# Reading the interface of a minibinder against a mycobacterial TNT domain protein

The starting design is a helical minibinder of 64 residues that rests its second and third helices against a TNT domain-containing protein from Mycobacterium.

Starting design: MSELEKFLKKLLELAKEGKMSPESKQKLRKLFLNRKNFSKEDQKIFKKMEKKILEAIKEKYKKQ

Target sequence: MIYPDKDDPAKPYAIPGTAHDMTEAEIWALDGTKVDRIGYPGGEWLAPVGTPYEARSLPHTNLDKPYFAYTVNVKAGLPPGWKLEESLAAPWFGHPGGGPQYKIIAPPDDWPKVQDLIDRGFLTRD

Computed backbone of the complex, before any changes:
């Protein structure tokens, strides 16, 4: 199975031209919204609740993983130097993609996980 | 006035009142992510109006 690679322009995880680092004002527009993940909170990716599975461009093997949903609490803030990247999923794994997605971005010395945002209170498990 | 501009004016009113629902916030982000599909005129309108909506959201949040 061929996987996306953020460091290979021939294998983009996002539809070209759709990825952007969210501004402070854009992050406030997430406050109170719900995001989810198919998988334990050890990964970097989230999507808005209601995004169809086929729009997420996830491998079939993700259907064996648990589902978790979260509410965004912007007042808790992101860790210093952390950002959210907003994009549309590129087509992968036989799926059309095109769903909205968020990636946690950290400085090079950090390895960001959804669990870190839960621990900080930026995400509250539903 | 285009349908996009009518919708965005409604969102701005809601944002100024602190009544913009989470669903409407998510719809605004989906419109942003798909903005390249708009006409060039609507892209300009969206950029201008989104900025106003986002500032209104931030202003209402900071007053809570």
């Amino acid at each position: 199975m061929i996987y996306p690679d953020k460091d290979d322009p021939a294998k983009p995880y996002a539809i070209p031209g759709t990825a952007h680092d969210m501004t402070e004002a854009e992050i406030w527009a997430l406050d109170g919204t719900k995001v989810d993940r198919i998988g334990y909170p050890g990964g970097e990716w989230l999507a808005p609740v209601g995004t169809p599975y086929e729009a997420r461009s996830l491998p079939h093997t993700n259907l064996d993983k648990p589902y978790f949903a979260y509410t965004v609490n912007v007042k808790a803030g992101l860790p210093p130097g952390w950002k959210l990247e907003e994009s549309l999923a590129a087509p992968w794994f036989g799926h059309p993609g095109g769903g909205p997605q968020y990636k946690i971005i950290a400085p090079p010395d950090d390895w960001p996980k959804v669990q870190d945002l839960i621990d900080r209170g930026f995400l509250t498990r539903d | 006035m285009s349908e996009l501009e009518k919708f965005l004016k409604k969102l701005l009113e809601l944002a100024k009142e602190g009544k913009m629902s989470p669903e409407s916030k998510q719809k605004l982000r989906k419109l942003f992510l798909n903005r390249k599909n708009f006409s060039k005129e609507d892209q300009k309108i969206f950029k201008k109006m989104e900025k106003k909506i986002l500032e209104a959201i931030k202003e209402k949040y900071k007053k809570q």

The binder's second helix lies across the target's strands, around Gly32 to Lys34 and Glu86 to Leu88. Its third helix meets the target helix that carries Glu24, Glu26 and Trp28. All structures and binding effects here are computed estimates, and none has been checked by experiment.

Each mutant is made from the best design so far, called the template, and is compared with it.

## 1. Pro22Leu

Binder Pro22, in the second helix, sits against target Gly32 and Thr33. Might the Pro22Leu mutant be expected to bind more poorly?

Yes, much poorer binding is expected. The mutant cannot be placed reliably on the target, so its contacts are unknown. Proline's compact ring may suit a close approach to the target's glycine, where leucine needs more room.

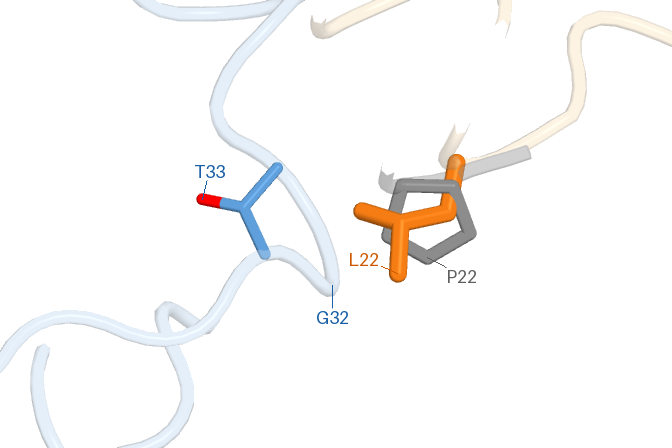
Pro22Leu is shown with the old side chain in gray, the new one in orange, and target Gly32 and Thr33 in blue. The close-ups each come from a single predicted structure, whose polar contacts are dashed; the description keeps to bonds found in a majority of the models.

## 2. Pro22Phe

An aromatic side chain now replaces the proline that touches target Gly32 and Thr33. Would Pro22Phe change the predicted binding?

Yes, it should be far weaker, and no dependable bound arrangement emerges. Leucine and phenylalanine both offer more nonpolar surface than proline, which suggests that small size or backbone shape matters more here.

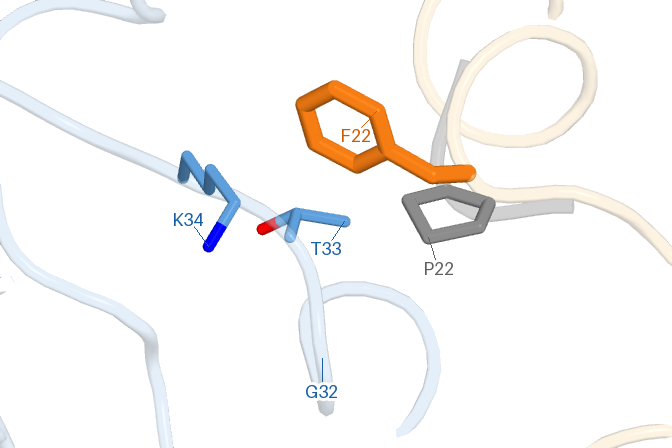
Pro22Phe appears beside target Gly32, Thr33 and Lys34.

## 3. Phe32Met

Binder Phe32, further along the second helix, leans on target His20. True or false: Phe32Met would boost the predicted affinity.

False; computed affinity drops sharply, and the binder's position becomes uncertain. Methionine is also hydrophobic, but its flexible chain probably cannot replace a flat, rigid ring against histidine.

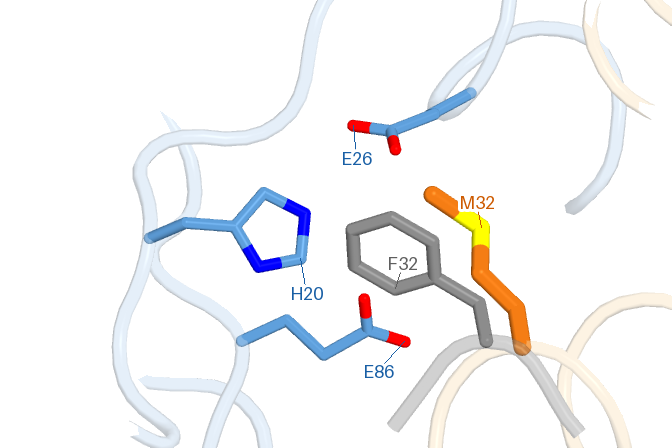
Phe32Met is drawn with target His20, Glu26 and Glu86.

## 4. Tyr61Gln

Binder Tyr61, in the third helix, touches target Trp28, Asp31 and Lys75, and hydrogen bonds to the backbone of that lysine. Might Tyr61Gln be expected to weaken binding?

No; binding should be similar, and the template is unchanged. Gln61 keeps only the contact with target Trp28, while binder Lys58 gains packing against target Glu24 and Ala25. Either the gains offset the losses, or tyrosine's extra contacts contribute little.

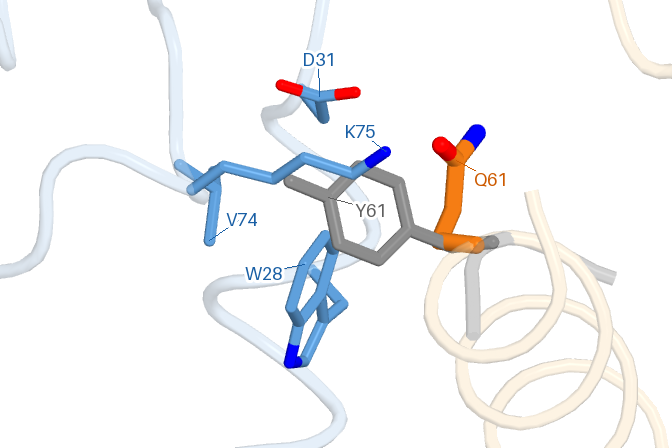
Tyr61Gln is shown among target Trp28, Asp31, Val74 and Lys75.

## 5. Arg29Met

Binder Arg29, in the second helix, lies against target Glu26 and Glu86 and forms salt bridges with both. Would Arg29Met be predicted to bind any differently from the template?

Yes, far more weakly, with no convincing complex in the model. Methionine is long but uncharged, so the likely cost is leaving these acidic target residues without their positive partner.

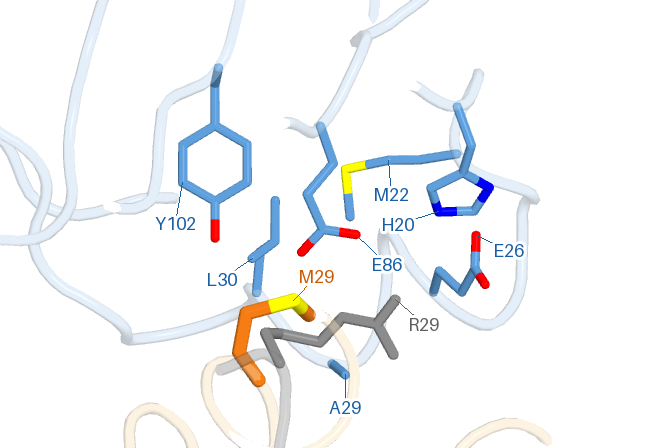
Arg29Met is laid onto the template's pose, near target Glu26, Glu86 and Tyr102.

## 6. Tyr61Lys

Lysine replaces the binder tyrosine that meets target Trp28, Asp31 and Lys75. True or false: Tyr61Lys would raise the computed affinity.

False; predicted affinity falls steeply, and the mutant has no well-defined seat on the target. Since neutral glutamine is tolerated, losing the ring is unlikely to be the cause. A positive charge near target Lys75 is a more plausible one.

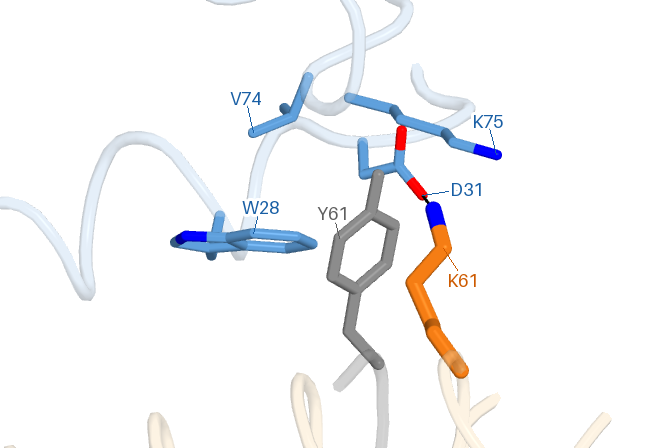
Tyr61Lys appears with target Trp28, Asp31, Val74 and Lys75.

## 7. Tyr61Phe

This substitution keeps the ring of binder Tyr61, which rests on target Trp28, but removes the hydroxyl available for bonding to the target's Lys75 backbone. Might Tyr61Phe be expected to bind more poorly?

No; binding should be about the same, so the template keeps its tyrosine. Phe61 touches target Trp28, Val74 and Lys75 without the hydrogen bond. Binder Lys25 also loses contact with target Ala29, as does binder Ile57 with target Trp28. As with glutamine, the hydrogen bond appears dispensable.

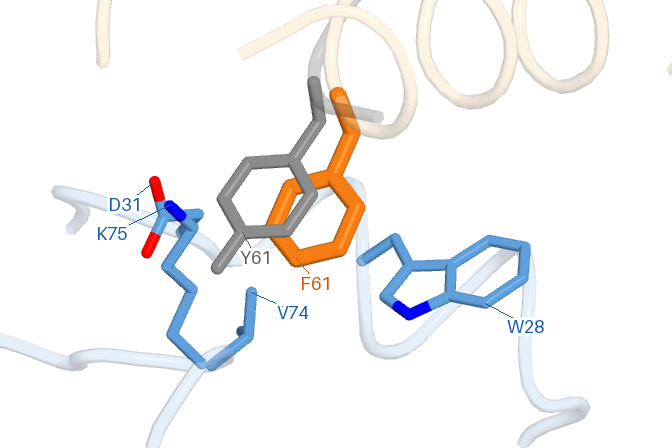
Tyr61Phe is drawn beside target Trp28, Asp31, Val74 and Lys75.

## 8. Arg29Thr

A short polar residue takes the place of the binder arginine that bridges target Glu26 and Glu86. Would Arg29Thr make any difference to modelled binding?

Yes, it should be much weaker, and the binder's placement is too doubtful to read contacts from. Threonine can form hydrogen bonds, but it has no charge and probably lacks the reach to engage these glutamates.

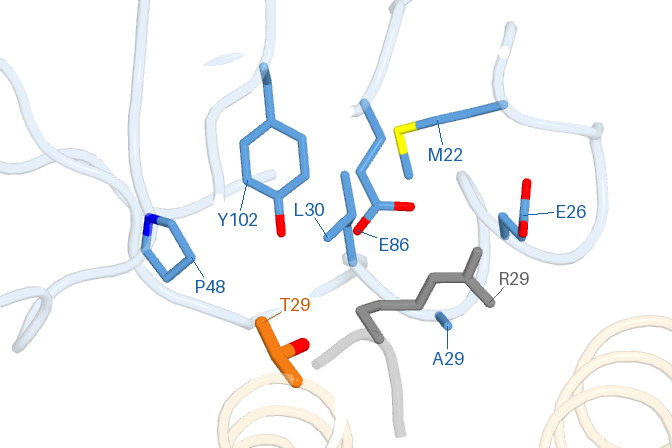
Arg29Thr is shown with nearby target residues, including Glu26, Leu30 and Glu86.

## 9. Lys62Asn

Binder Lys62, near the end of the third helix, only grazes target Glu24. True or false: Lys62Asn would increase the predicted affinity.

False; computed affinity stays level, and the substitution is not kept. Asn62 just brushes target Trp28, while binder Lys25 and Ile57 lose their packing on target Ala29 and Trp28, respectively. Position 62 seems too peripheral in this template for the exchange to matter.

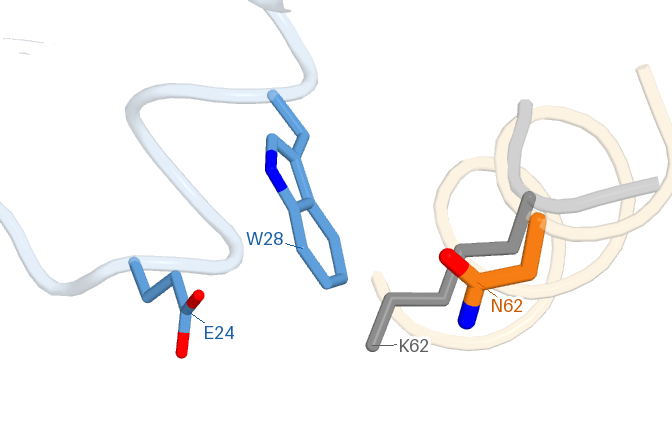
Lys62Asn appears near target Glu24 and Trp28.

## 10. Arg29Tyr

Here a large aromatic residue replaces the binder arginine paired with target Glu26 and Glu86. Might poorer binding be expected of Arg29Tyr?

Yes, far poorer binding is expected, and the model settles on no reliable complex. Bulk and a hydroxyl apparently cannot stand in for salt bridges, and the stiff ring may also fit badly.

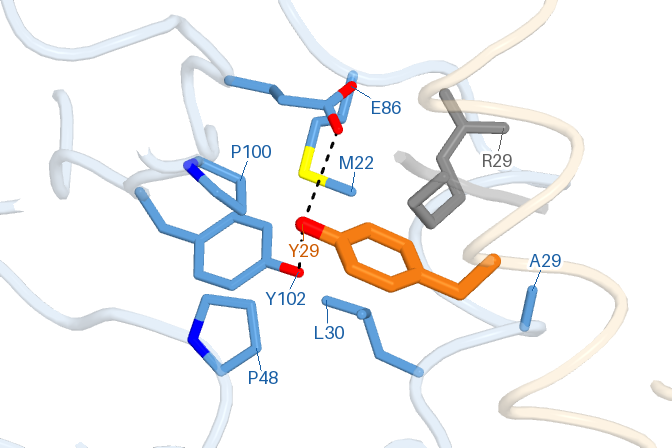
Arg29Tyr is drawn among target residues including Met22, Leu30, Glu86 and Tyr102.

## 11. Lys25Phe

Binder Lys25, in the second helix, runs along target Ala29 and Thr33 and hydrogen bonds to the backbone of target Asp31. Would Lys25Phe alter the predicted binding?

Yes, it should weaken greatly, and how the mutant would sit is unclear. Lysine combines a slim nonpolar stem with a tip that donates hydrogen bonds. Phenylalanine lacks that tip and may be too broad for the space.

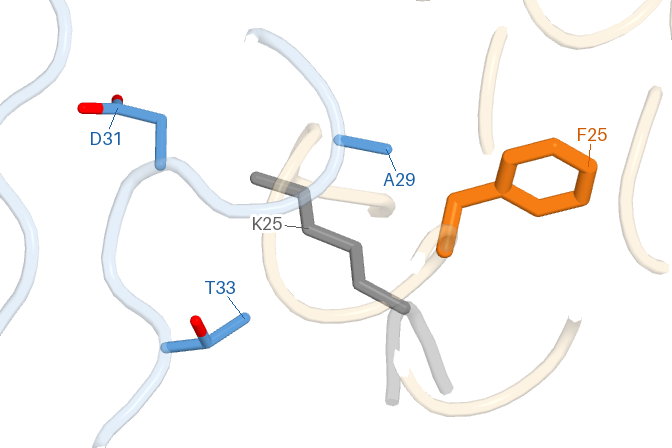
Lys25Phe is overlaid on the template's pose beside target Ala29, Asp31 and Thr33.

## 12. Gln26Ala

Binder Gln26, in the second helix, touches target Thr33 and hydrogen bonds to the backbone of target Lys34. True or false: Gln26Ala would boost the modelled affinity.

False; predicted affinity goes down a long way, with no trustworthy bound structure. Alanine's methyl group cannot make that hydrogen bond, which probably helps to fix the helix against the target's strand.

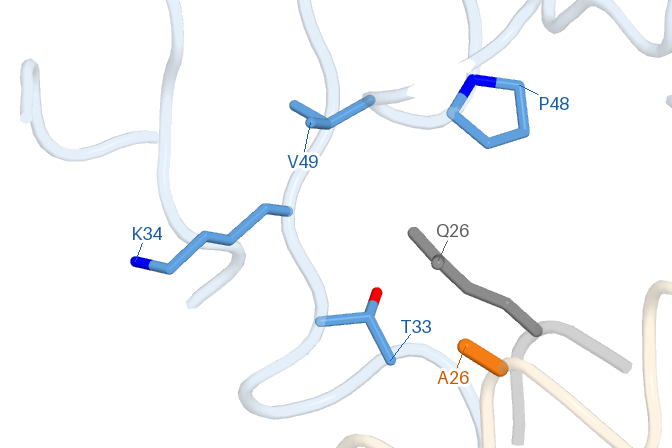
Gln26Ala is shown with target Thr33, Lys34, Pro48 and Val49.

## 13. Phe32Pro

Proline replaces the binder phenylalanine that rests against target His20. Might the Phe32Pro mutant be expected to bind less well?

Yes, much worse binding is expected, and its contacts cannot be assigned. As with methionine, the aromatic ring is lost. Proline also lacks the backbone NH used in helical hydrogen bonds, so it may distort the second helix.

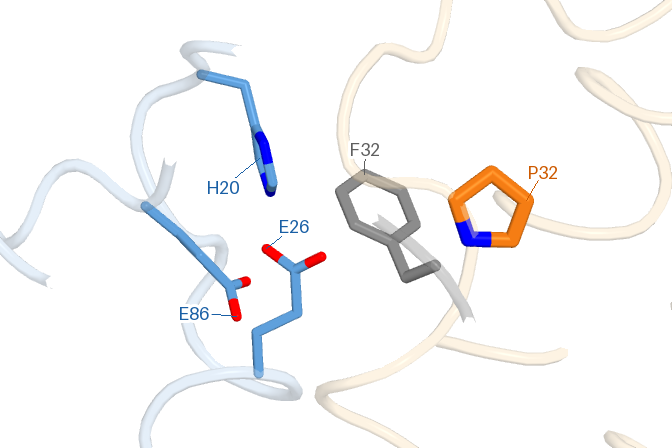
Phe32Pro appears beside target His20, Glu26 and Glu86.

## 14. Tyr61Ala

This substitution trims binder Tyr61, which contacts target Trp28, Asp31 and Lys75, to a methyl group. Would Tyr61Ala be predicted to bind any differently from the template?

Yes, far more strongly, and this mutant becomes the template. Ala61 still touches target Trp28. Binder Lys58 gains packing against target Glu24 and Ala25, and binder Lys62 now rests on target Trp28.

A small residue that favors helices may let the third helix settle more snugly on the target. The new Lys58 contacts cannot be the whole explanation, because Tyr61Gln gains them too without a predicted benefit.

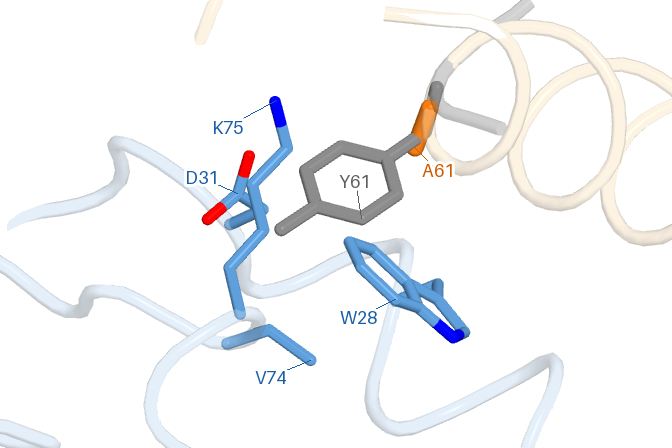
Tyr61Ala is drawn with target Trp28, Asp31, Val74 and Lys75.

## 15. Ile57Met

In the template, which now carries Ala61, Ile57 of the third helix fits against target Trp28 and Ala29. True or false: Ile57Met would raise the predicted affinity.

False; computed affinity is much lower, and the binder no longer docks convincingly. Both residues are nonpolar and similar in size, so isoleucine's branched shape is probably what suits this patch.

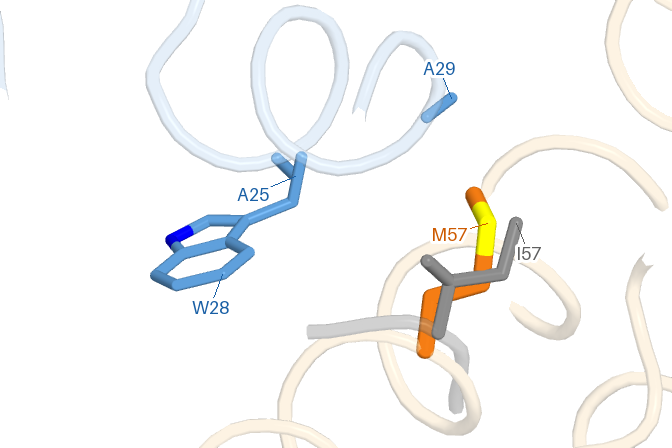
Ile57Met is laid onto the template's pose next to target Ala25, Trp28 and Ala29.

## 16. Leu33Arg

Binder Leu33, in the second helix, nestles among target Glu86, Ser87, Leu88 and Pro100. Might Leu33Arg be expected to bind more poorly?

Yes, a large loss is expected, and the bound arrangement is uncertain. Although target Glu86 could attract an arginine, Leu88 and Pro100 form a nonpolar surface that probably accommodates a long, charged side chain badly.

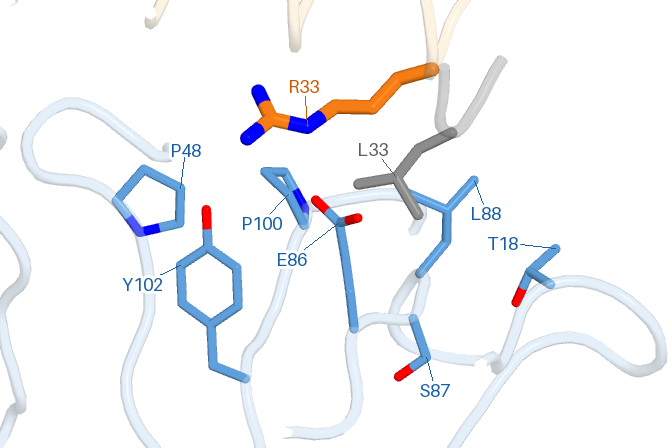
Leu33Arg is shown among target residues including Glu86, Ser87, Leu88 and Pro100.

## 17. Pro22Leu

Binder Pro22 still meets target Gly32 and Thr33 in the Ala61 template. Would Pro22Leu change the predicted binding in this setting?

Yes, it should again be far weaker, with no secure placement. The gain in the third helix does not appear to relax the need for a compact residue in the second.

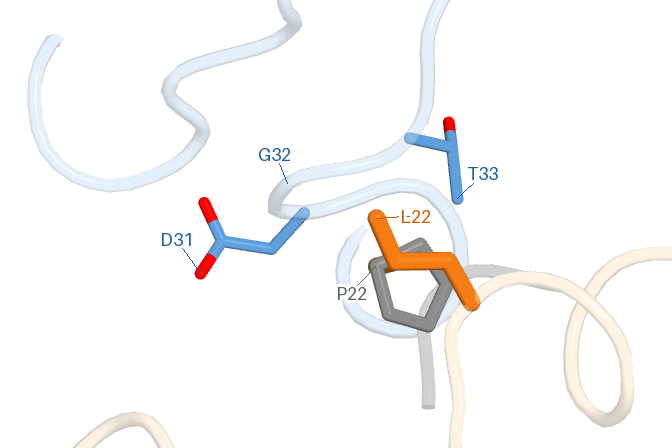
Pro22Leu appears with target Asp31, Gly32 and Thr33.

## 18. Leu28Phe

Binder Leu28 lies in the second helix and makes no lasting contact with the target. True or false: Leu28Phe would boost the computed affinity.

True, predicted affinity goes up, and this mutant becomes the template. Phe28 has no consistent contact with the target either, so direct contacts do not explain the gain. The larger ring might improve packing within the binder.

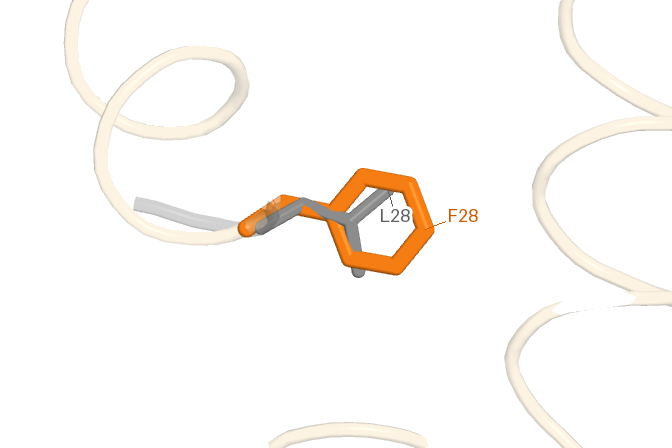
Leu28Phe is shown with no target residue close enough to be drawn.

## 19. Arg29Lys

In the Leu28Phe+Tyr61Ala template, Arg29 lies against target Glu26 and forms salt bridges with target Glu26 and Glu86. Might Arg29Lys, which keeps the positive charge, be expected to bind more poorly?

Yes, much poorer binding is expected, and no reliable complex is modelled. Charge alone seems insufficient. Arginine's broad guanidinium group can probably span both glutamates in a way that lysine, methionine, threonine and tyrosine cannot.

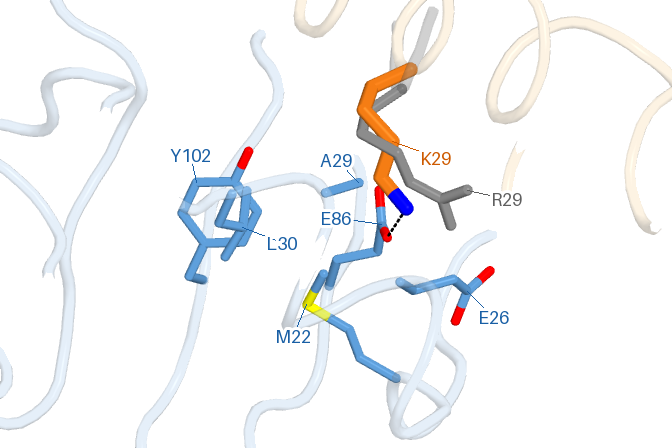
Arg29Lys is drawn with surrounding target residues, including Glu26, Glu86 and Tyr102.

## The final design and what the target favors

The best design is Leu28Phe+Tyr61Ala, which is predicted to bind far better than the starting design and has a confidently modelled interface.

Final sequence: MSELEKFLKKLLELAKEGKMSPESKQKFRKLFLNRKNFSKEDQKIFKKMEKKILEAIKEKAKKQ

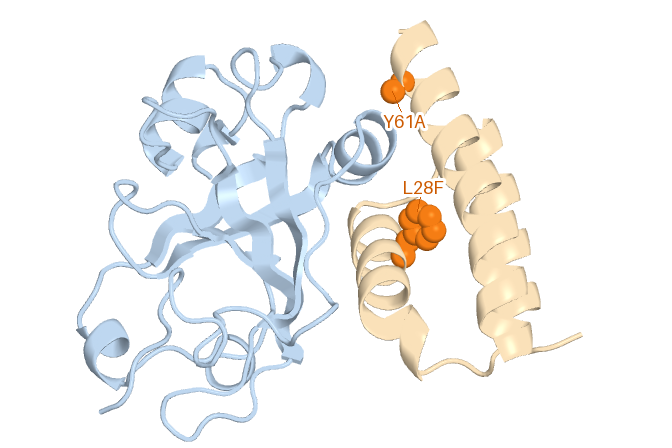
The whole final complex is shown with the target in pale blue, the binder in pale orange, and the side chains from Leu28Phe+Tyr61Ala as orange spheres.

The predictions favor a closely fitted second helix. Binder Arg29 pairs with target Glu26 and Glu86, while the long polar side chains of binder Lys25 and Gln26 reach the target backbone at Asp31 and Lys34. Around them, the binder does best with compact Pro22 against target Gly32 and Thr33, aromatic Phe32 against target His20, and nonpolar Leu33 against target Leu88 and Pro100.

In the third helix, the predictions favor branched Ile57 and small Ala61 beside target Trp28. Binder Leu54 adds packing on target Ala25 and Glu26, and binder Lys58 and Lys62 form salt bridges with target Glu24, although no mutant tests positions 54 or 58. Away from direct contact, phenylalanine is preferred to leucine at binder position 28.

The changes to avoid in the binder, by these predictions, are added bulk at 22, loss of the hydrogen bonding side chains at 25 and 26, replacement of arginine at 29 even by lysine, loss of the aromatic ring at 32, methionine at 57, and positive charge at 33 or 61. This target appears to reward precise shape and well-placed polar groups more than side chain size.